# Side-chain changes in a minibinder against a protein-tyrosine-phosphatase

The site on this protein-tyrosine-phosphatase from Pseudomonadota posed a mixed chemical problem. Exposed leucines on a helix lay beside loops bearing histidine, aspartate and phenylalanine, so a binder had to cover a greasy surface while accommodating the polar groups next to it.

Target sequence: MSTYSILLVCTDNLCRSPTAEEVLRQKAIQHGLTDQVRVASAATHDFNTGEPVDFHAQKHAMRRGYDLSGLRARLLHADDFERFDLILAMEESNLLLLRLSCPQKYHDKLHYFTQYCSDPASQDVPDPFYGQPQDFEHVLDVIEDGCEGVLIAVNEEIDHDD

Starting binder, 64 residues: NEGLDPEQIFEKKMKELIFLIEQFGRFTLYNYRKGGNVPEFTKSIIEGIADRIIELIKQLLEML

All structures and outcomes were computed, not measured, with each candidate ranked by how a structure prediction model rated its interface. Every candidate was built on the best design so far and compared with it.

## F19L + L20A + F27M

The first candidate trimmed three side chains on the binder's first helix. Phe19 had rested on the target's Ser93 and Leu96, Leu20 on Leu96, and Phe27 on His45. The candidate ranked worse and was set aside. It could not be placed reliably on the target, perhaps because too much nonpolar surface was gone, though no single change could be blamed.

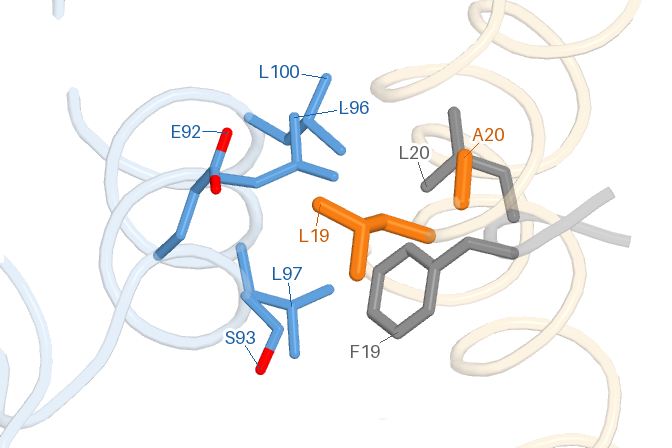
F19L and L20A beside target Ser93, Leu96 and Leu97, with old side chains in gray, new ones in orange and target residues in blue. The close-ups each come from a single predicted structure, whose polar contacts are dashed; the text follows the consensus of the predictions, so the two can differ.

## F41Y

Phe41, on the binder's second helix, sat among the target's Leu75, Leu76, His77, Phe81 and Ser101. Adding a hydroxyl to its ring brought a large predicted gain, and this became the best design so far. Tyr41 kept those neighbors and formed a hydrogen bond to the backbone of target Thr44, although binder Arg26 lost touch with target Phe47. The hydroxyl probably supplied a directional anchor without sacrificing the fit of the ring.

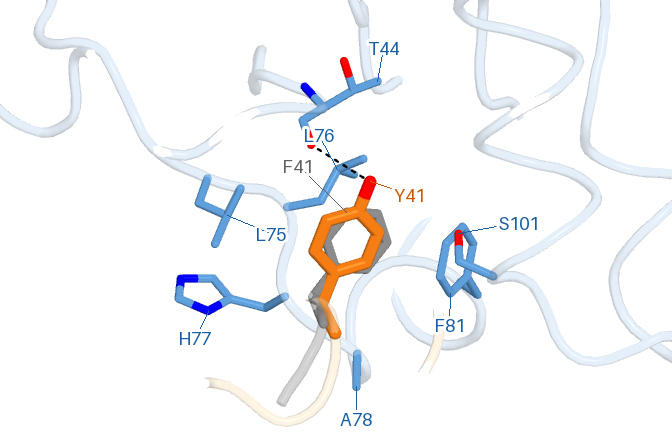
F41Y among target Thr44, Leu75, Leu76, His77, Phe81 and Ser101.

## R52N

Farther along the second helix, binder Arg52 lay against target Leu100. With asparagine there, the candidate was predicted to bind far worse, and no dependable complex emerged. Arginine's long carbon stem can cover a leucine, and the shorter asparagine may have lacked the reach or supported the helix less well.

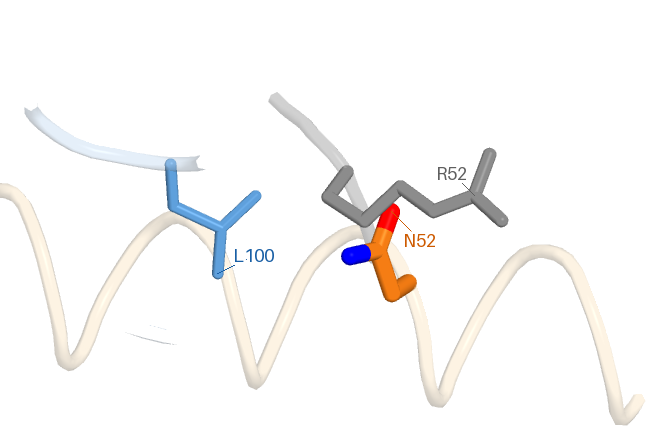
R52N next to target Leu100.

## F19T + Y41S

Two binder rings gave way to small polar side chains. Phe19 had by now covered target Ser93, Leu96 and Leu97, while Tyr41 filled the pocket around target Leu75 and Phe81. The pair was far inferior by the score. The binding geometry became uncertain, plausibly because both helices lost packing at once.

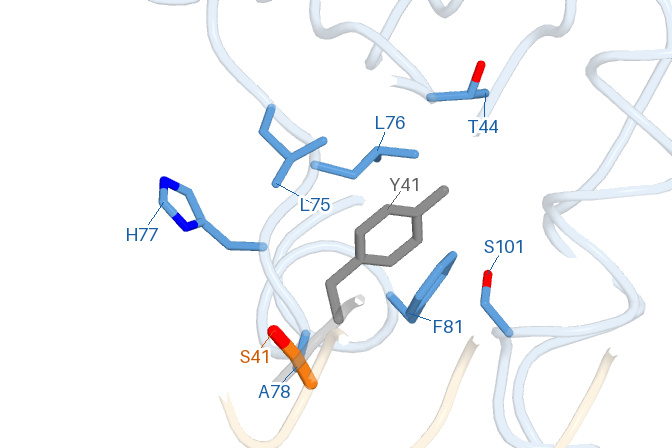
Y41S, laid onto the earlier design's pose, with target Thr44, Leu75, His77 and Phe81.

## Y41S

This candidate changed only binder Tyr41, the pocket residue that was hydrogen-bonded to target Thr44. Serine alone caused a large predicted loss and left the binder's placement unresolved. A hydroxyl was evidently not enough, presumably because it needed the ring to fill the pocket and carry it to a partner.

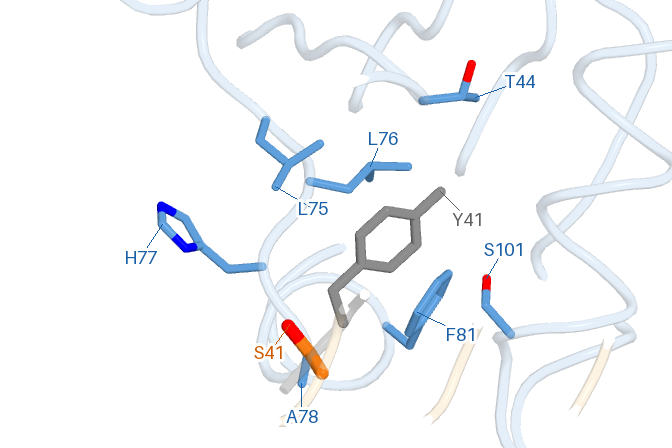
Y41S superimposed on the earlier design's pose, near target Thr44, Leu76, Phe81 and Ser101.

## F27L + Y30R

Both changes faced one target loop. Binder Phe27 touched its His45, while binder Tyr30 lay against Asp46 and Phe47 and hydrogen-bonded to the Asp46 backbone. The candidate ranked far worse, with no trustworthy contacts to inspect. Removing both rings may have loosened the hold on this loop, at least in this version of the binder.

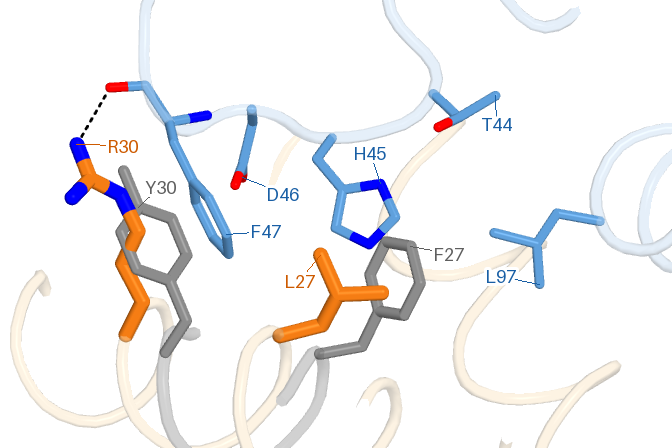
F27L and Y30R facing target His45, Asp46 and Phe47.

## F19I + E40A

Isoleucine replaced binder Phe19 over target Ser93, Leu96 and Leu97, and alanine replaced binder Glu40, which touched target Ala78. The result was a large predicted loss. Ile19 met target Glu92, Ser93 and Leu96, while Ala40 had no lasting partner. Binder Lys15 gained a salt bridge to target Glu92, and binder Gln23 and Phe27 reached target Leu97. However, binder Tyr41 lost its hydrogen bond to Thr44, Lys34 its salt bridge to Asp46, and Leu20 its contact with Leu100. Such scattered effects suggested that the whole binder had shifted.

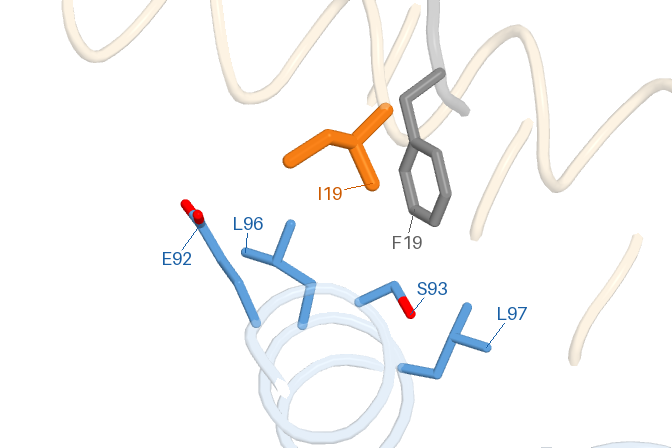
F19I beside target Glu92, Ser93, Leu96 and Leu97.

## Y41L

Leucine took the place of binder Tyr41, which spanned the target pocket from Leu75 to the Thr44 backbone. This candidate was predicted to bind far worse and had no well-defined orientation. Hydrophobicity alone seemed a poor substitute for a long, flat ring with a polar tip.

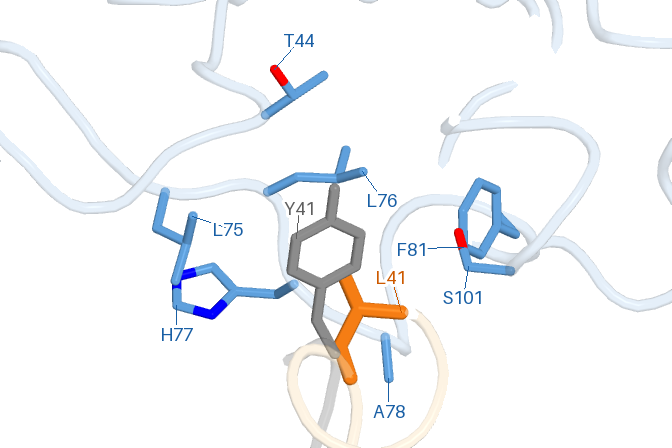
Y41L among target Thr44, Leu75, His77 and Phe81.

## E16Y + Y41V

Binder Glu16, which leaned on target Leu96, became tyrosine, and binder Tyr41, in the pocket by target Phe81, became valine. The combination ranked far worse, and its contacts could not be assigned. Losing Tyr41 was a likely cause given the earlier single changes, so the effect of Tyr16 remained unknown.

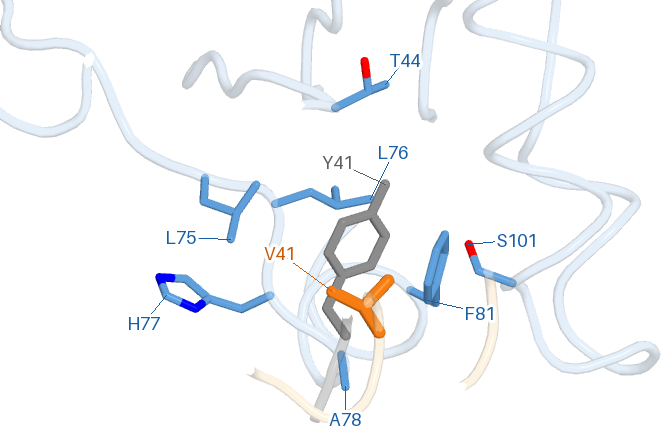
Y41V with target Thr44, Leu75, Phe81 and Ser101.

## F19A + F27K

These changes removed the binder's Phe19 ring from target Ser93, Leu96 and Leu97, and put lysine where its Phe27 had met target His45. A large predicted loss followed, without a credible docked structure. Alanine probably left the leucines uncovered, and burying a charge may have added a cost, but the two effects were not separated.

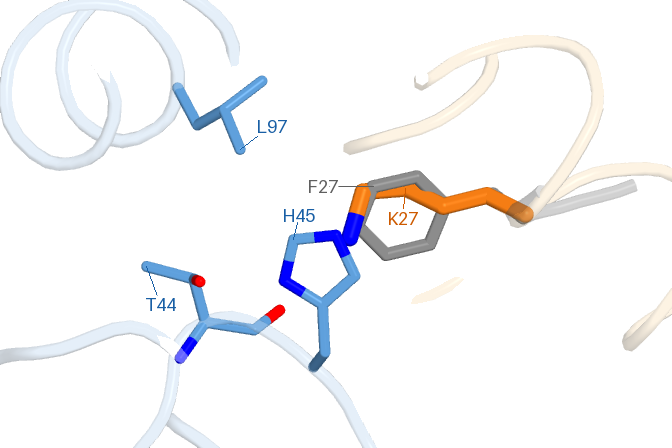
F27K, laid onto the earlier design's pose, near target Thr44, His45 and Leu97.

## F19I

Here binder Phe19, lying across target Ser93, Leu96 and Leu97, was the only residue changed. The candidate was far inferior by the score, and its position on the target was uncertain. F19I was therefore costly even without E40A. Isoleucine branches close to the backbone and probably could not match the ring's broad coverage.

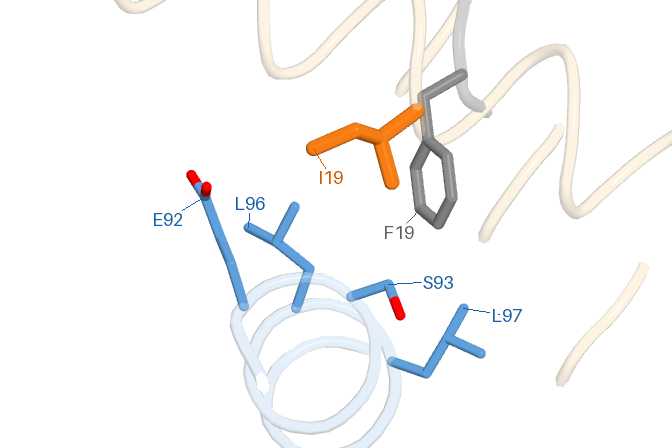
F19I against target Ser93, Leu96 and Leu97.

## F19H + Y30H + I45L

Histidines replaced binder Phe19, on the target's leucine-rich helix, and binder Tyr30, on target Asp46 and Phe47. Binder Ile45, which touched target Leu97 and Ser101, became leucine. The candidate ranked far worse and gave no reliable binding mode. A polar ring at position 19 was a plausible culprit, since every candidate lacking Phe19 had fallen behind.

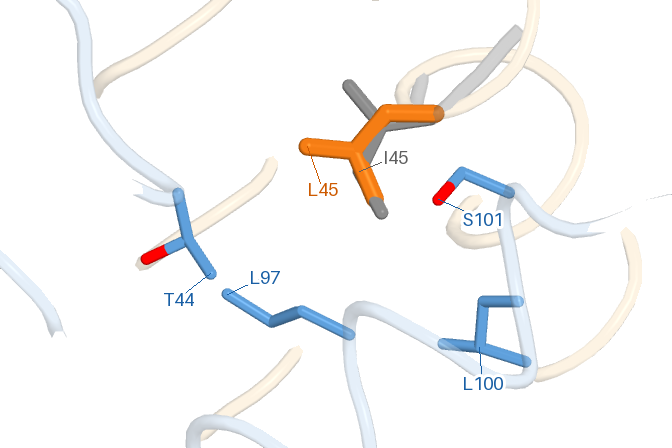
I45L near target Leu97, Leu100 and Ser101.

## Y30Q + I45L

Glutamine replaced binder Tyr30 at target Asp46 and Phe47, and leucine again replaced binder Ile45 at target Leu97 and Ser101. This pair was predicted to bind better, and both changes were carried forward. Leu45 kept the same partners, Gln30 made no persistent contact, and binder Ser44 lost a hydrogen bond to the backbone of target Ser101. The contacts did not explain the gain, although leucine's greater preference for helices may have helped.

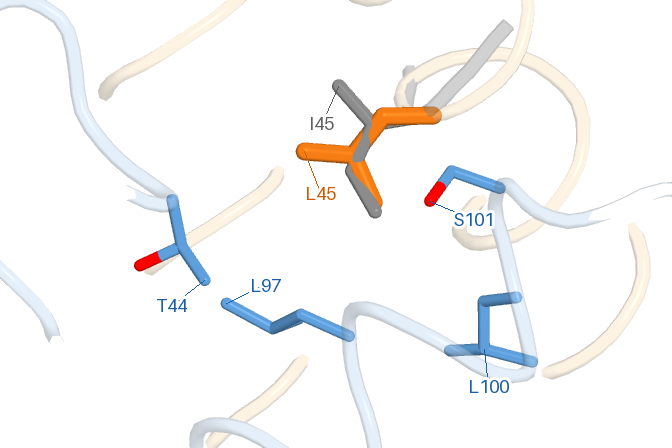
I45L with target Thr44, Leu97, Leu100 and Ser101.

## F27L + Q30R

Binder Phe27, against target His45, became leucine, and the unengaged binder Gln30 became arginine. The ranking was essentially unchanged, so neither was kept. Leu27 still touched His45, while Arg30 met target Phe47 and hydrogen-bonded to the backbone of target Asp46. This candidate differed from the much poorer F27L + Y30R only in having Leu45, which suggested that Leu45 made the binder more tolerant of changes facing the loop.

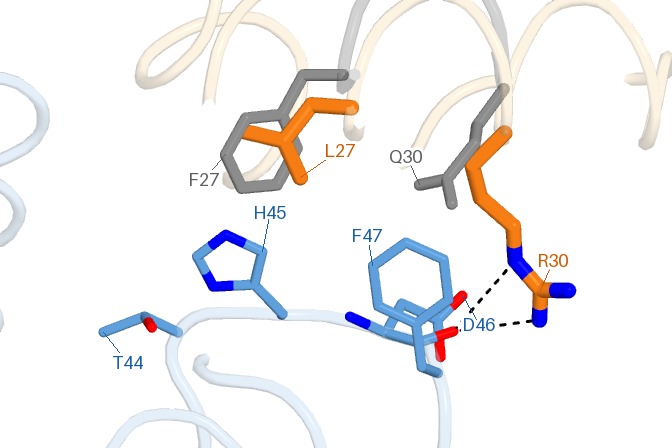
F27L and Q30R beside target His45, Asp46 and Phe47.

## E40G + Y41I

Glycine replaced binder Glu40 beside target Ala78, and isoleucine replaced binder Tyr41 in the adjoining pocket. The predicted loss was large. Gly40 had no stable contact, and Ile41 retained target Leu75, Leu76 and Phe81 but no longer reached Thr44, His77 or Ser101. A partly filled pocket was the likely problem, perhaps compounded by glycine loosening the helix.

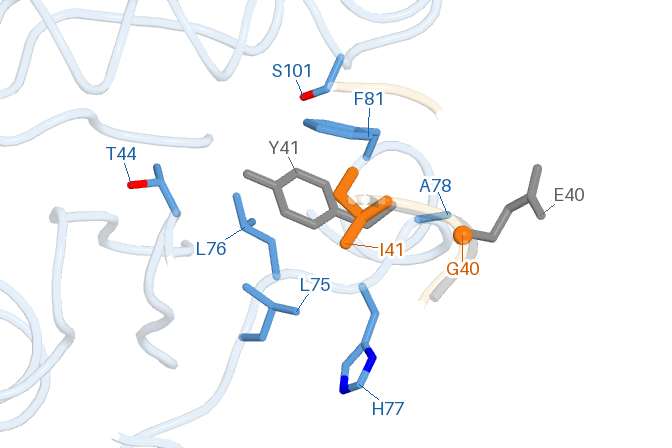
E40G and Y41I near target Thr44, Leu75, Ala78 and Phe81.

## F27L + Q30Y + S44I

Before these changes, binder Phe27 touched target His45, binder Gln30 had no regular partner, and binder Ser44 only grazed target Leu100 and Ser101. The candidate was superior by the score and became the best design so far. Leu27 contacted target His45 and Phe47, the restored Tyr30 lay on Asp46 and Phe47, and Ile44 settled against Ser101. Binder Asn31 gained a hydrogen bond to target Asp46, and binder Tyr41 switched its hydrogen bond from target Thr44 to Ser101. Fuller packing by both helices may have been responsible, but no change could be credited alone.

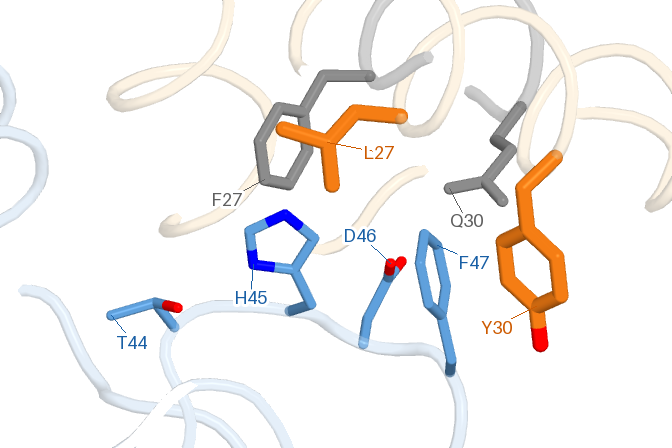
F27L and Q30Y facing target Thr44, His45, Asp46 and Phe47.

## R26W

Binder Arg26, which rested on target Phe47 at this stage, was changed to tryptophan. The candidate ranked about the same and was not kept. Trp26 only brushed Phe47, so its larger ring apparently added little useful packing.

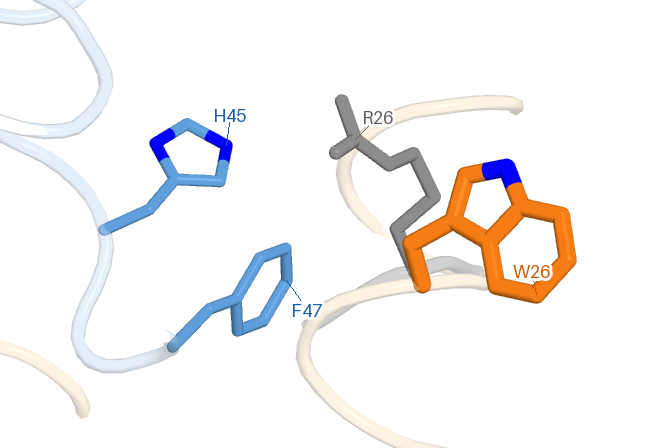
R26W near target His45 and Phe47.

## The best design overall

The best design came from F27L + Q30Y + S44I. It differed from the start by F27L + F41Y + S44I + I45L, ranked far better than the start, and had a confidently predicted interface.

Final sequence: NEGLDPEQIFEKKMKELIFLIEQFGRLTLYNYRKGGNVPEYTKILIEGIADRIIELIKQLLEML

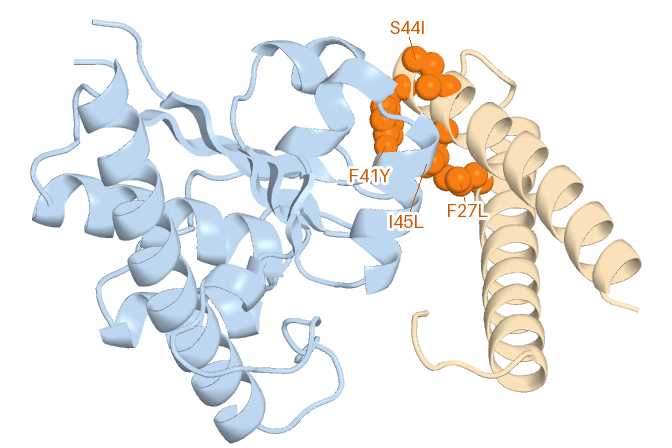
The whole final complex, with the target in pale blue, the binder in pale orange and side chains that differ from the start as orange spheres.

## What the predictions favored

The predictions favored two aromatic anchors on the binder. Tyr41 filled the pocket lined by target Leu75, Leu76, His77 and Phe81 and offered a hydrogen bond to Thr44 or Ser101. Phe19 covered target Ser93, Leu96 and Leu97. Along that same target helix, the best design placed nonpolar Leu20, Ile44, Leu45 and Ile49, and the long Arg52 was strongly preferred to asparagine over target Leu100.

The target loop from His45 to Phe47 allowed more variety once binder Leu45 was present. The best arrangement combined packing from binder Leu27 and Tyr30 with polar contacts from binder Gln23, Asn31 and Lys34, although those three were never varied. Extra bulk at binder position 26 brought no predicted benefit. Above all, the predictions argued against shortening Arg52 to asparagine and against putting smaller side chains, whether polar or aliphatic, at binder positions 19 and 41.